Side-chain replacements in a minibinder against corrinoid adenosyltransferase

The target is corrinoid adenosyltransferase, with the sequence: MTVNLTRIYTKLGDGGETHLGDMSRVPKTHPRIEAYGAVDELNAQLGVTLTVAGLPEAYAAWLRRVQNDLFDVGADLAVPHGGDRDRLRVHAGYTTWLEQACDEVNAGLAPLKSFVLPGGTPAAAHLHVARTVCRRAERRALGVDDGNPEVVRYLNRLSDLLFILSRGANGGDEPLWEPGASHQPPPPGAQDS

The starting minibinder has the sequence: QKFDITISGLDKIKKEFKNYSALEQFNILISIAEFILNDDLSAEEEEKALRAYHELMMRFLKKYMQSEKYGGQARFLQVLLYFVILLMN

Co-folded model of the target and the binder:
Amino acid sequence: MTVNLTRIYTKLGDGGETHLGDMSRVPKTHPRIEAYGAVDELNAQLGVTLTVAGLPEAYAAWLRRVQNDLFDVGADLAVPHGGDRDRLRVHAGYTTWLEQACDEVNAGLAPLKSFVLPGGTPAAAHLHVARTVCRRAERRALGVDDGNPEVVRYLNRLSDLLFILSRGANGGDEPLWEPGASHQPPPPGAQDS
Amino acid sequence: QKFDITISGLDKIKKEFKNYSALEQFNILISIAEFILNDDLSAEEEEKALRAYHELMMRFLKKYMQSEKYGGQARFLQVLLYFVILLMN
């Protein structure tokens, strides 16, 4: 199934209002607009992550699947959830798939013994950025009064997957929080004189 | 199959929609989305066409979302609405 889109840009949103999926007009700051806007941003961050050299191919394949799932998430958020079977809706199977991916990566990692500092390899760093954007998208989805709760579950689990993938992208050798670092002397040259 | 879409023709399309086959209905909706995103429309014309898309999409989803044969088309049309709305933000 395809479309043929050429011009693409529109004028309808120029006045600071837009439409929800039920065609009501709302400010662009409406909670539902912010929710699927944050999902769109998350999907773009995954696109950035997919360009990074050294990202394992298994992770890239999973992230491409997630990018497709995020279109379904956005489509669900755009239309008020009424429990009706005549709408595309995110279901529990989307989240179950994420859990299986988490378990697969975790099977190759040692137990985590401290708190992770976000960073490491370029792939891990981008996965951490995507993780934090995903968590914000979850908070925005929670602000939607009549939203599908499976959307929130999916975004919550996706943030867990992105964390676990960041560990894998560091080879299980990620930077860790050090207890008491604030009690160490200042670095050389930081002295008042 | 492509359908010719014009602002003045939308009311006739909506009235006659039930008489089209499922694939024709799908292609009408694709043509309306292409009209919105390919033609040089005013904001008022974009709104009229978008409302027609939404109305006809909802009729299609109600009939075909649970269809084994056309459920894929129904899902595609809902994702397409999301994409169109996203571009308007």

None of these binders has been made or tested, and all structures and binding effects are predictions.

The first candidate replaces E with Q at binder position 47, where the glutamate forms a hydrogen bond to target H19 and a salt bridge with target R25. Once the replacement is in place, the binder is predicted to bind about as before, and the starting design is retained. Q47 rests against target L12 and H19 but makes neither polar interaction, which suggests that the salt bridge is dispensable here.

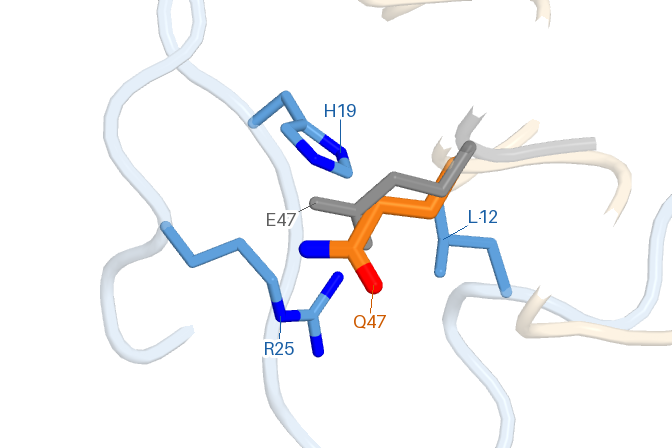
E to Q at position 47 near target L12, H19 and R25, with the old side chain gray, the new one orange and target residues blue. Each close-up shows one of several predicted models, with close polar atoms joined by dashes; the discussion ignores those that don't recur across predictions.

The next candidate combines Q to V at position 78 with M to W at position 88. Binder Q78 hydrogen-bonds to the backbone of target A75 and L88, while M88 lies against target T10 and L12. Predicted binding is comparable to that of the starting design, which stays. V78 only grazes the target, whereas W88 adds a hydrogen bond to target T10 and contact with H19. A loss and a gain may cancel, or both may matter little.

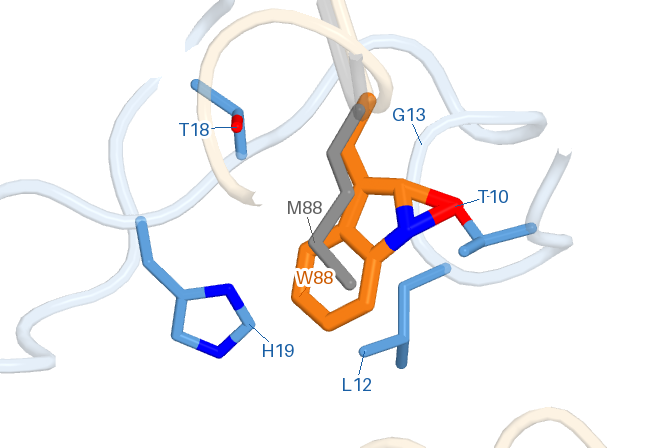
M to W at position 88, with target T10, L12, G13, T18 and H19.

For F to W at position 26, the outgoing phenylalanine sits against target M1. The computed verdict is neutral, so the replacement is set aside. W26 meets the same methionine, and its larger ring finds no additional partner.

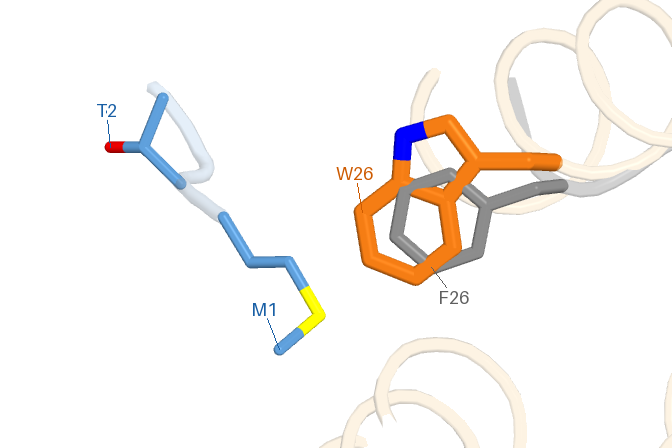
F to W at position 26, with target M1 and T2.

Another candidate changes D to E at position 39, a binder loop residue that only brushes target R7. Our model suggests little effect on recognition, and the aspartate stays. E39 remains marginal to R7, so the longer acid apparently still cannot pair with the arginine.

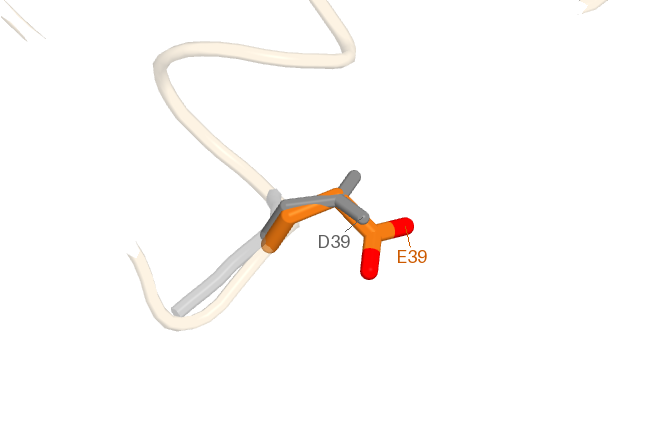
D to E at position 39, with no target residue near enough to be drawn.

The same peripheral site is then changed from D to L at position 39, together with Y to F at position 82. Binder Y82 nestles among target Y36, F71, G74 and A75. This variant is expected to bind about as strongly as the starting design and is not kept. L39 scarcely reaches the target, while F82 preserves the ring's contacts and adds target A78. The tyrosine hydroxyl thus seems unnecessary, as does the charge at position 39.

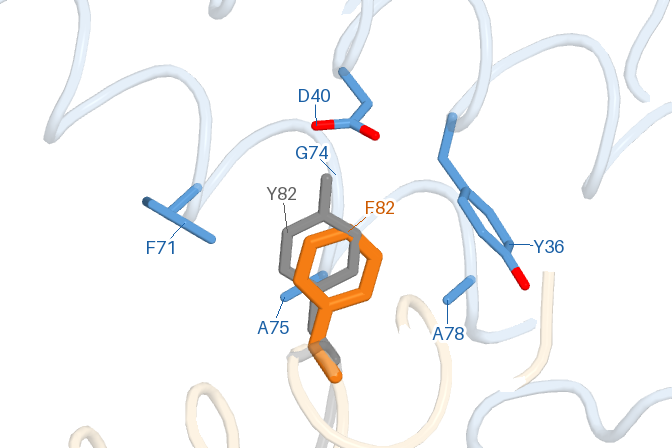
Y to F at position 82, with target Y36, D40, F71, G74, A75 and A78.

At the binder's C-terminus, the replacement is N to I at position 89. The asparagine hydrogen-bonds to target T18 and, through its backbone, to K28. With isoleucine in place, predicted binding is essentially unchanged, and the starting design stands. I89 gives up those bonds and leans on target T18, I33 and Y36, in what may be an even exchange of polar for nonpolar contact.

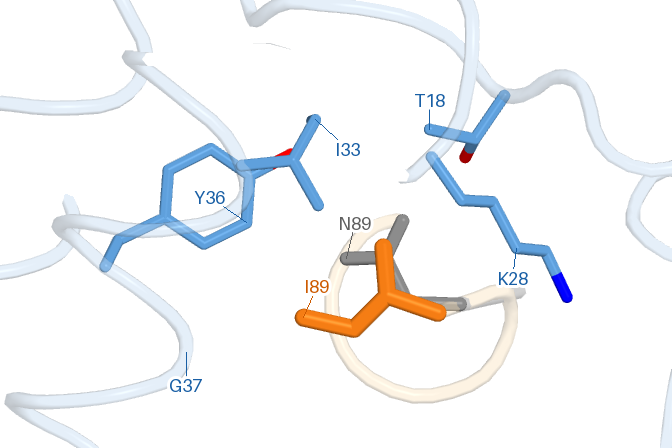
N to I at position 89, with target T18, K28, I33, Y36 and G37.

The next replacement is Q to D at position 78, where the glutamine touches target L88 and bonds to the backbone of A75 and L88. This binder is predicted to be far stronger than the starting design and becomes the best design so far. D78 keeps its contact and backbone bond with target L88, loses the bond to A75 and forms a salt bridge with R87. Since no other residue is replaced, the gain belongs to the aspartate, most plausibly because its short, negative side chain complements that arginine.

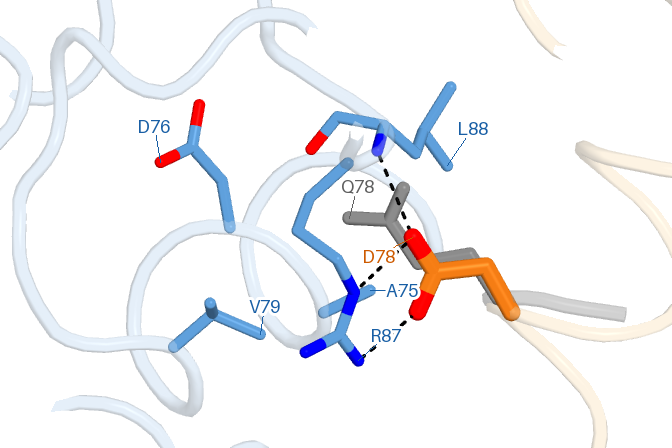
Q to D at position 78, with target A75, D76, V79, R87 and L88.

With D78 carried forward, a candidate pairs E to Q at position 46 with M to Q at position 88. Binder E46 lies along target T10, K11 and L12, bonding to the backbone of the latter two. M88 now touches target L12 and H19, and its backbone bonds to K28. The predicted verdict is favorable, and both replacements enter the best design so far. Q46 retains the bond to K11 but loses that to L12. Q88 keeps the L12 and K28 contacts and adds hydrogen bonds to target T18 and to both the side chain and backbone of H19. An amide can satisfy polar groups that methionine mostly just covers, which may explain the gain, although neither replacement is examined alone.

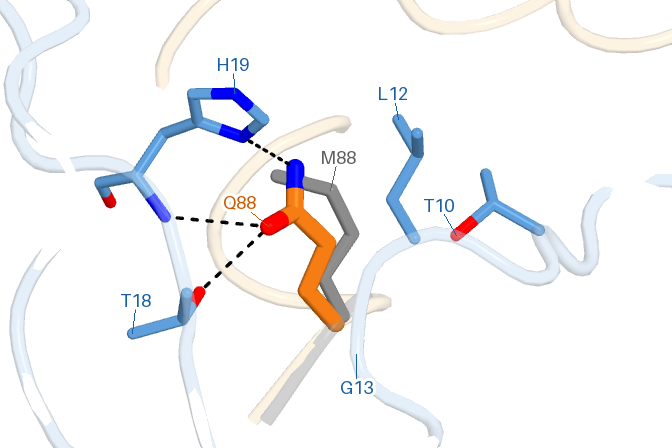
M to Q at position 88, with target T10, L12, G13, T18 and H19.

The following candidate makes D to F at position 78 and Y to L at position 82. Binder D78 pairs with target R87, and Y82 contacts target Y36, G74, A75 and A78. Our model suggests that the combination severely hinders recognition, and it is discarded. F78 lies against target V79, R85 and L88 with no salt bridge, while L82 reaches only A75. Binder M58 and M65 also lose touch with R87. Both the missing charge and the missing ring at position 82 could contribute, and their shares cannot be separated.

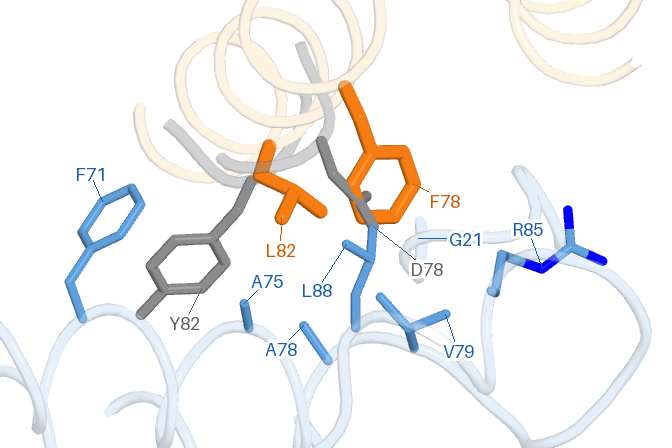
Y to L at position 82 and D to F at position 78, with target G21, F71, A75, A78, V79, R85 and L88.

Next come E to R at position 47 and L to K at position 50. Binder E47 engages target H19 and R25, and L50 rests on target M23. This variant is predicted to bind much less strongly than the best design so far and is dropped. R47 brings a positive charge close to target R25, and K50 leaves M23 for L12. The backbone bonds from binder L37 and L41 to target R7, I8 and K11 also disappear. Because glutamine at position 47 is tolerated earlier, repulsion or the loss of the leucine seems a likelier cause than the broken salt bridge alone.

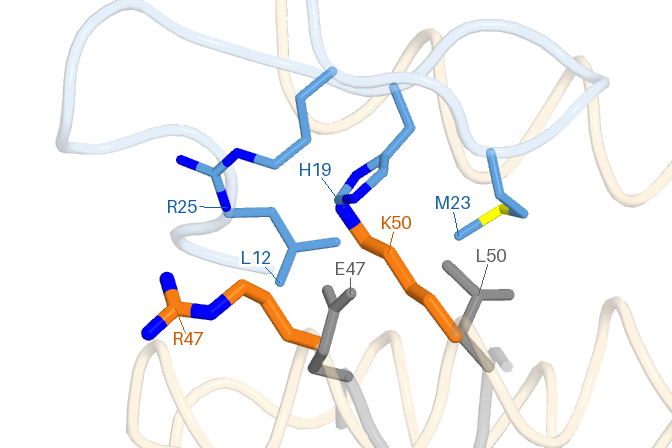
E to R at position 47 and L to K at position 50, with target L12, H19, M23 and R25.

A further candidate combines A to R at position 33 with L to I at position 81. Binder A33 makes only glancing contact with target L5, and L81 sits against target G21. Once both are in place, predicted binding is far weaker, and neither is kept. The binder cannot be placed on the target with confidence, so there are no reliable contacts to explain the result. A long, charged arginine may not fit where alanine does, or the β-branched isoleucine may disturb its helix.

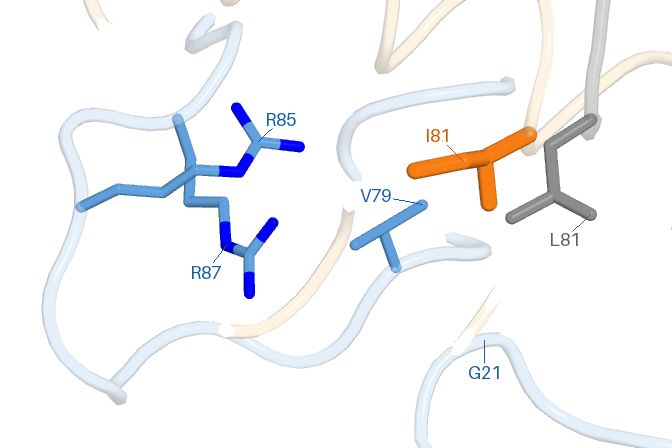
L to I at position 81, with target G21, V79, R85 and R87.

The C-terminus is changed again with N to V at position 89. In the best design so far, this asparagine only skirts target K28, I33 and Y36. The valine binder is comparable in predicted strength, so N89 remains. V89 settles against target I33 and Y36 but, as with isoleucine, covering this nonpolar patch from the end of the chain seems to add little.

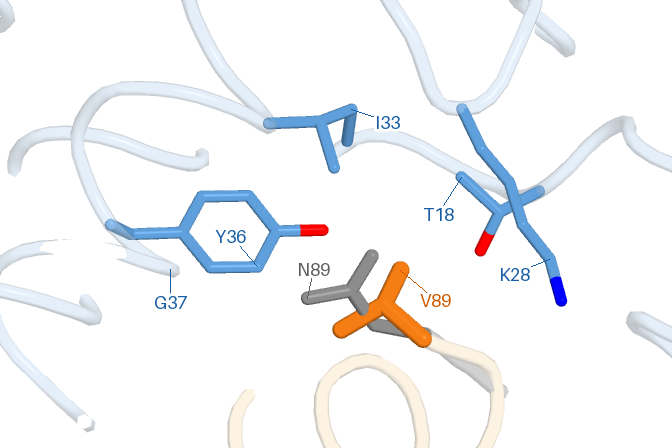
N to V at position 89, with target T18, K28, I33, Y36 and G37.

The next pair is M to E at position 65 and L to M at position 80. Binder M65 spans target D86, R87 and L88, while L80 hardly reaches target V3. The computed verdict is unfavorable, and the pair is left out. M80 does make contact with V3, but E65 touches only target D86, placing like charges together, and binder Q66 loses its bond to the backbone of R85. Repulsion and lost packing at position 65 are the likelier causes, though this replacement is not isolated.

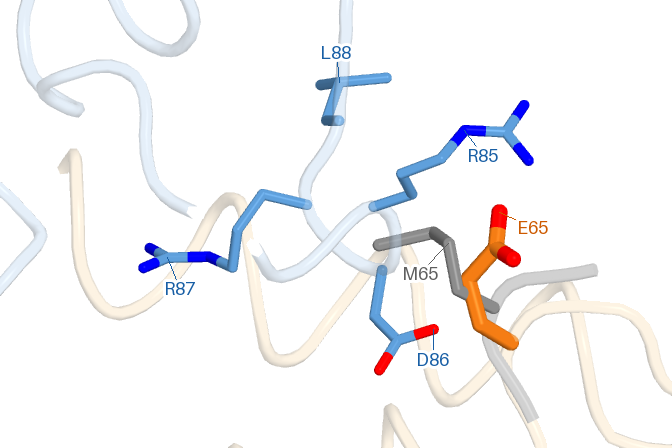
M to E at position 65, with target R85, D86, R87 and L88.

In the candidate with R to H at position 75, the original arginine lies against target L88. Our model suggests that recognition is largely unaffected, and the arginine is retained. H75 preserves the L88 contact and adds a hydrogen bond to target D72. That bond may do little more than replace interactions with water.

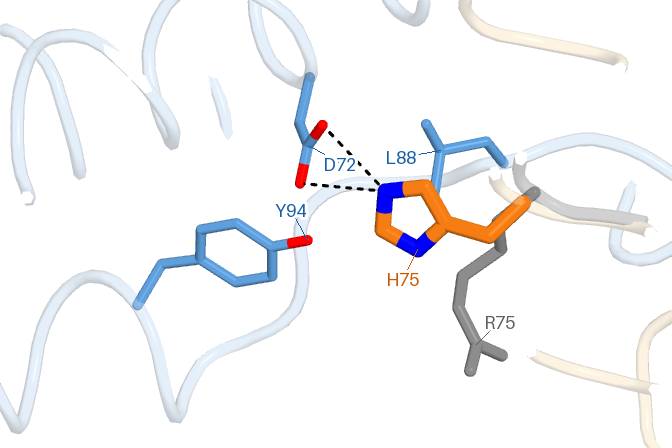
R to H at position 75, with target D72, L88 and Y94.

Another candidate joins F to V at position 26 with N to Y at position 38. Binder F26 touches target M1, while N38 packs against target L5 and T6 and hydrogen-bonds to the backbone of N4 and T6 and to the T6 side chain. The variant is predicted to bind less strongly than the best design so far and is not carried forward. V26 still reaches M1, but Y38 merely leans on T6, and neighboring binder L37 loses its backbone bonds to target R7 and I8. A compact amide appears to hold this stretch better than a bulky ring, although the smaller residue at position 26 may share the cost.

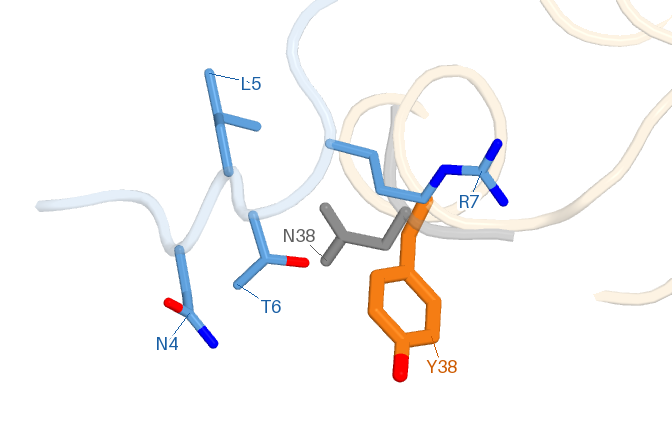
N to Y at position 38, with target N4, L5, T6 and R7.

The replacement L to V at position 87 shortens a binder side chain that rests on target I8. With valine in place, the binder is expected to bind about as before, and the leucine stays. V87 still meets I8, suggesting that a smaller aliphatic group suffices. Binder V79 loses contact with target F71 at no evident cost.

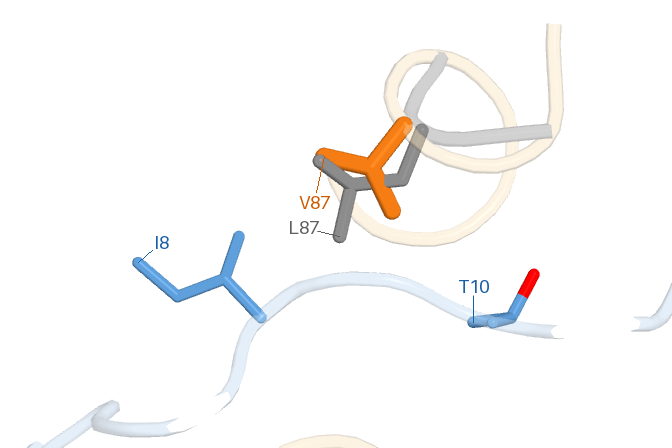
L to V at position 87, with target I8 and T10.

A candidate then combines A to K at position 43 with G to P at position 72. Binder A43 is at the fringe of target K11 and L12, and G72 at that of target M1. Predicted binding is on a par with the best design so far, which is left unchanged. K43 lies along target K11 and brings its charge near R25, while P72 stays peripheral. The added packing may offset the repulsion, or the flexible lysine may feel little of it.

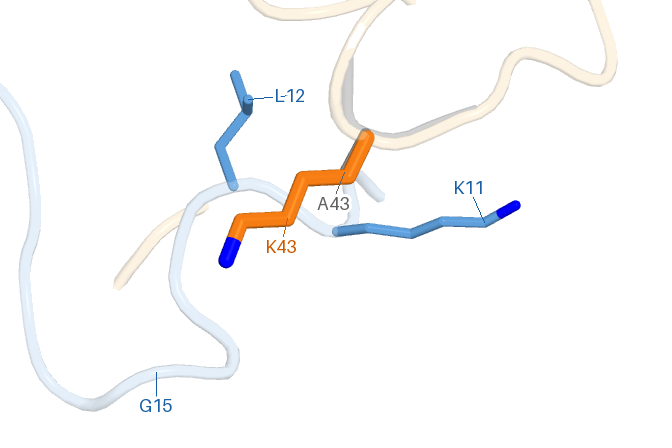
A to K at position 43, with target K11, L12 and G15.

The next replacement is D to K at position 78, where the aspartate pairs with target R87 and bonds to the backbone of L88. The predicted verdict is strongly unfavorable, so D78 is kept. K78 touches target A75, V79 and L88 and forms its own salt bridge, with D86. However, the L88 backbone bond is gone, and target R87 loses both its acidic partner and its contacts with binder M58 and M65. The two salt bridges do not appear interchangeable, perhaps because aspartate helps hold R87 against the binder.

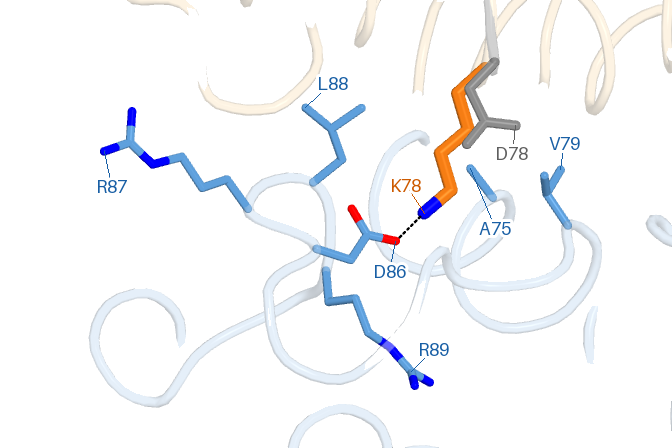
D to K at position 78, with target A75, V79, D86, R87, L88 and R89.

The best design overall carries E to Q at position 46, Q to D at position 78 and M to Q at position 88. It has a confidently modelled interface and is predicted to bind far better than the starting design. Its sequence is: QKFDITISGLDKIKKEFKNYSALEQFNILISIAEFILNDDLSAEEQEKALRAYHELMMRFLKKYMQSEKYGGQARFLDVLLYFVILLQN

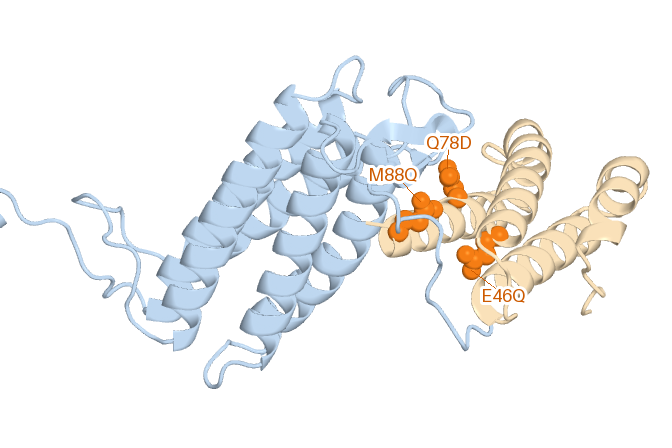
The whole final complex, with the target pale blue, the binder pale orange and the side chains that differ from the start as orange spheres.

For this target, the predictions most clearly favor a short acidic side chain at binder position 78, paired with target R87 and the backbone of L88. They also favor glutamine at position 88, bonding to target T18 and H19, in combination with glutamine at position 46. Evidence from paired replacements supports an aromatic ring at position 82 against target Y36 and A75, a compact amide at position 38 along target N4 to T6, and nonpolar side chains at positions 50 and 65 against target M23 and the D86 to L88 loop. Binder positions 39, 43, 72, 75, 87 and 89 tolerate the replacements tried, without predicted gain.

The predictions disfavor lysine at position 78. They also warn against features seen only in pairs: phenylalanine at 78 with leucine at 82, positive charges at 47 and 50 near target R25 and M23, arginine at 33 with isoleucine at 81, an acid at 65 beside target D86, and a bulky ring at 38, which accompanies the loss of backbone pairing with target R7 and I8.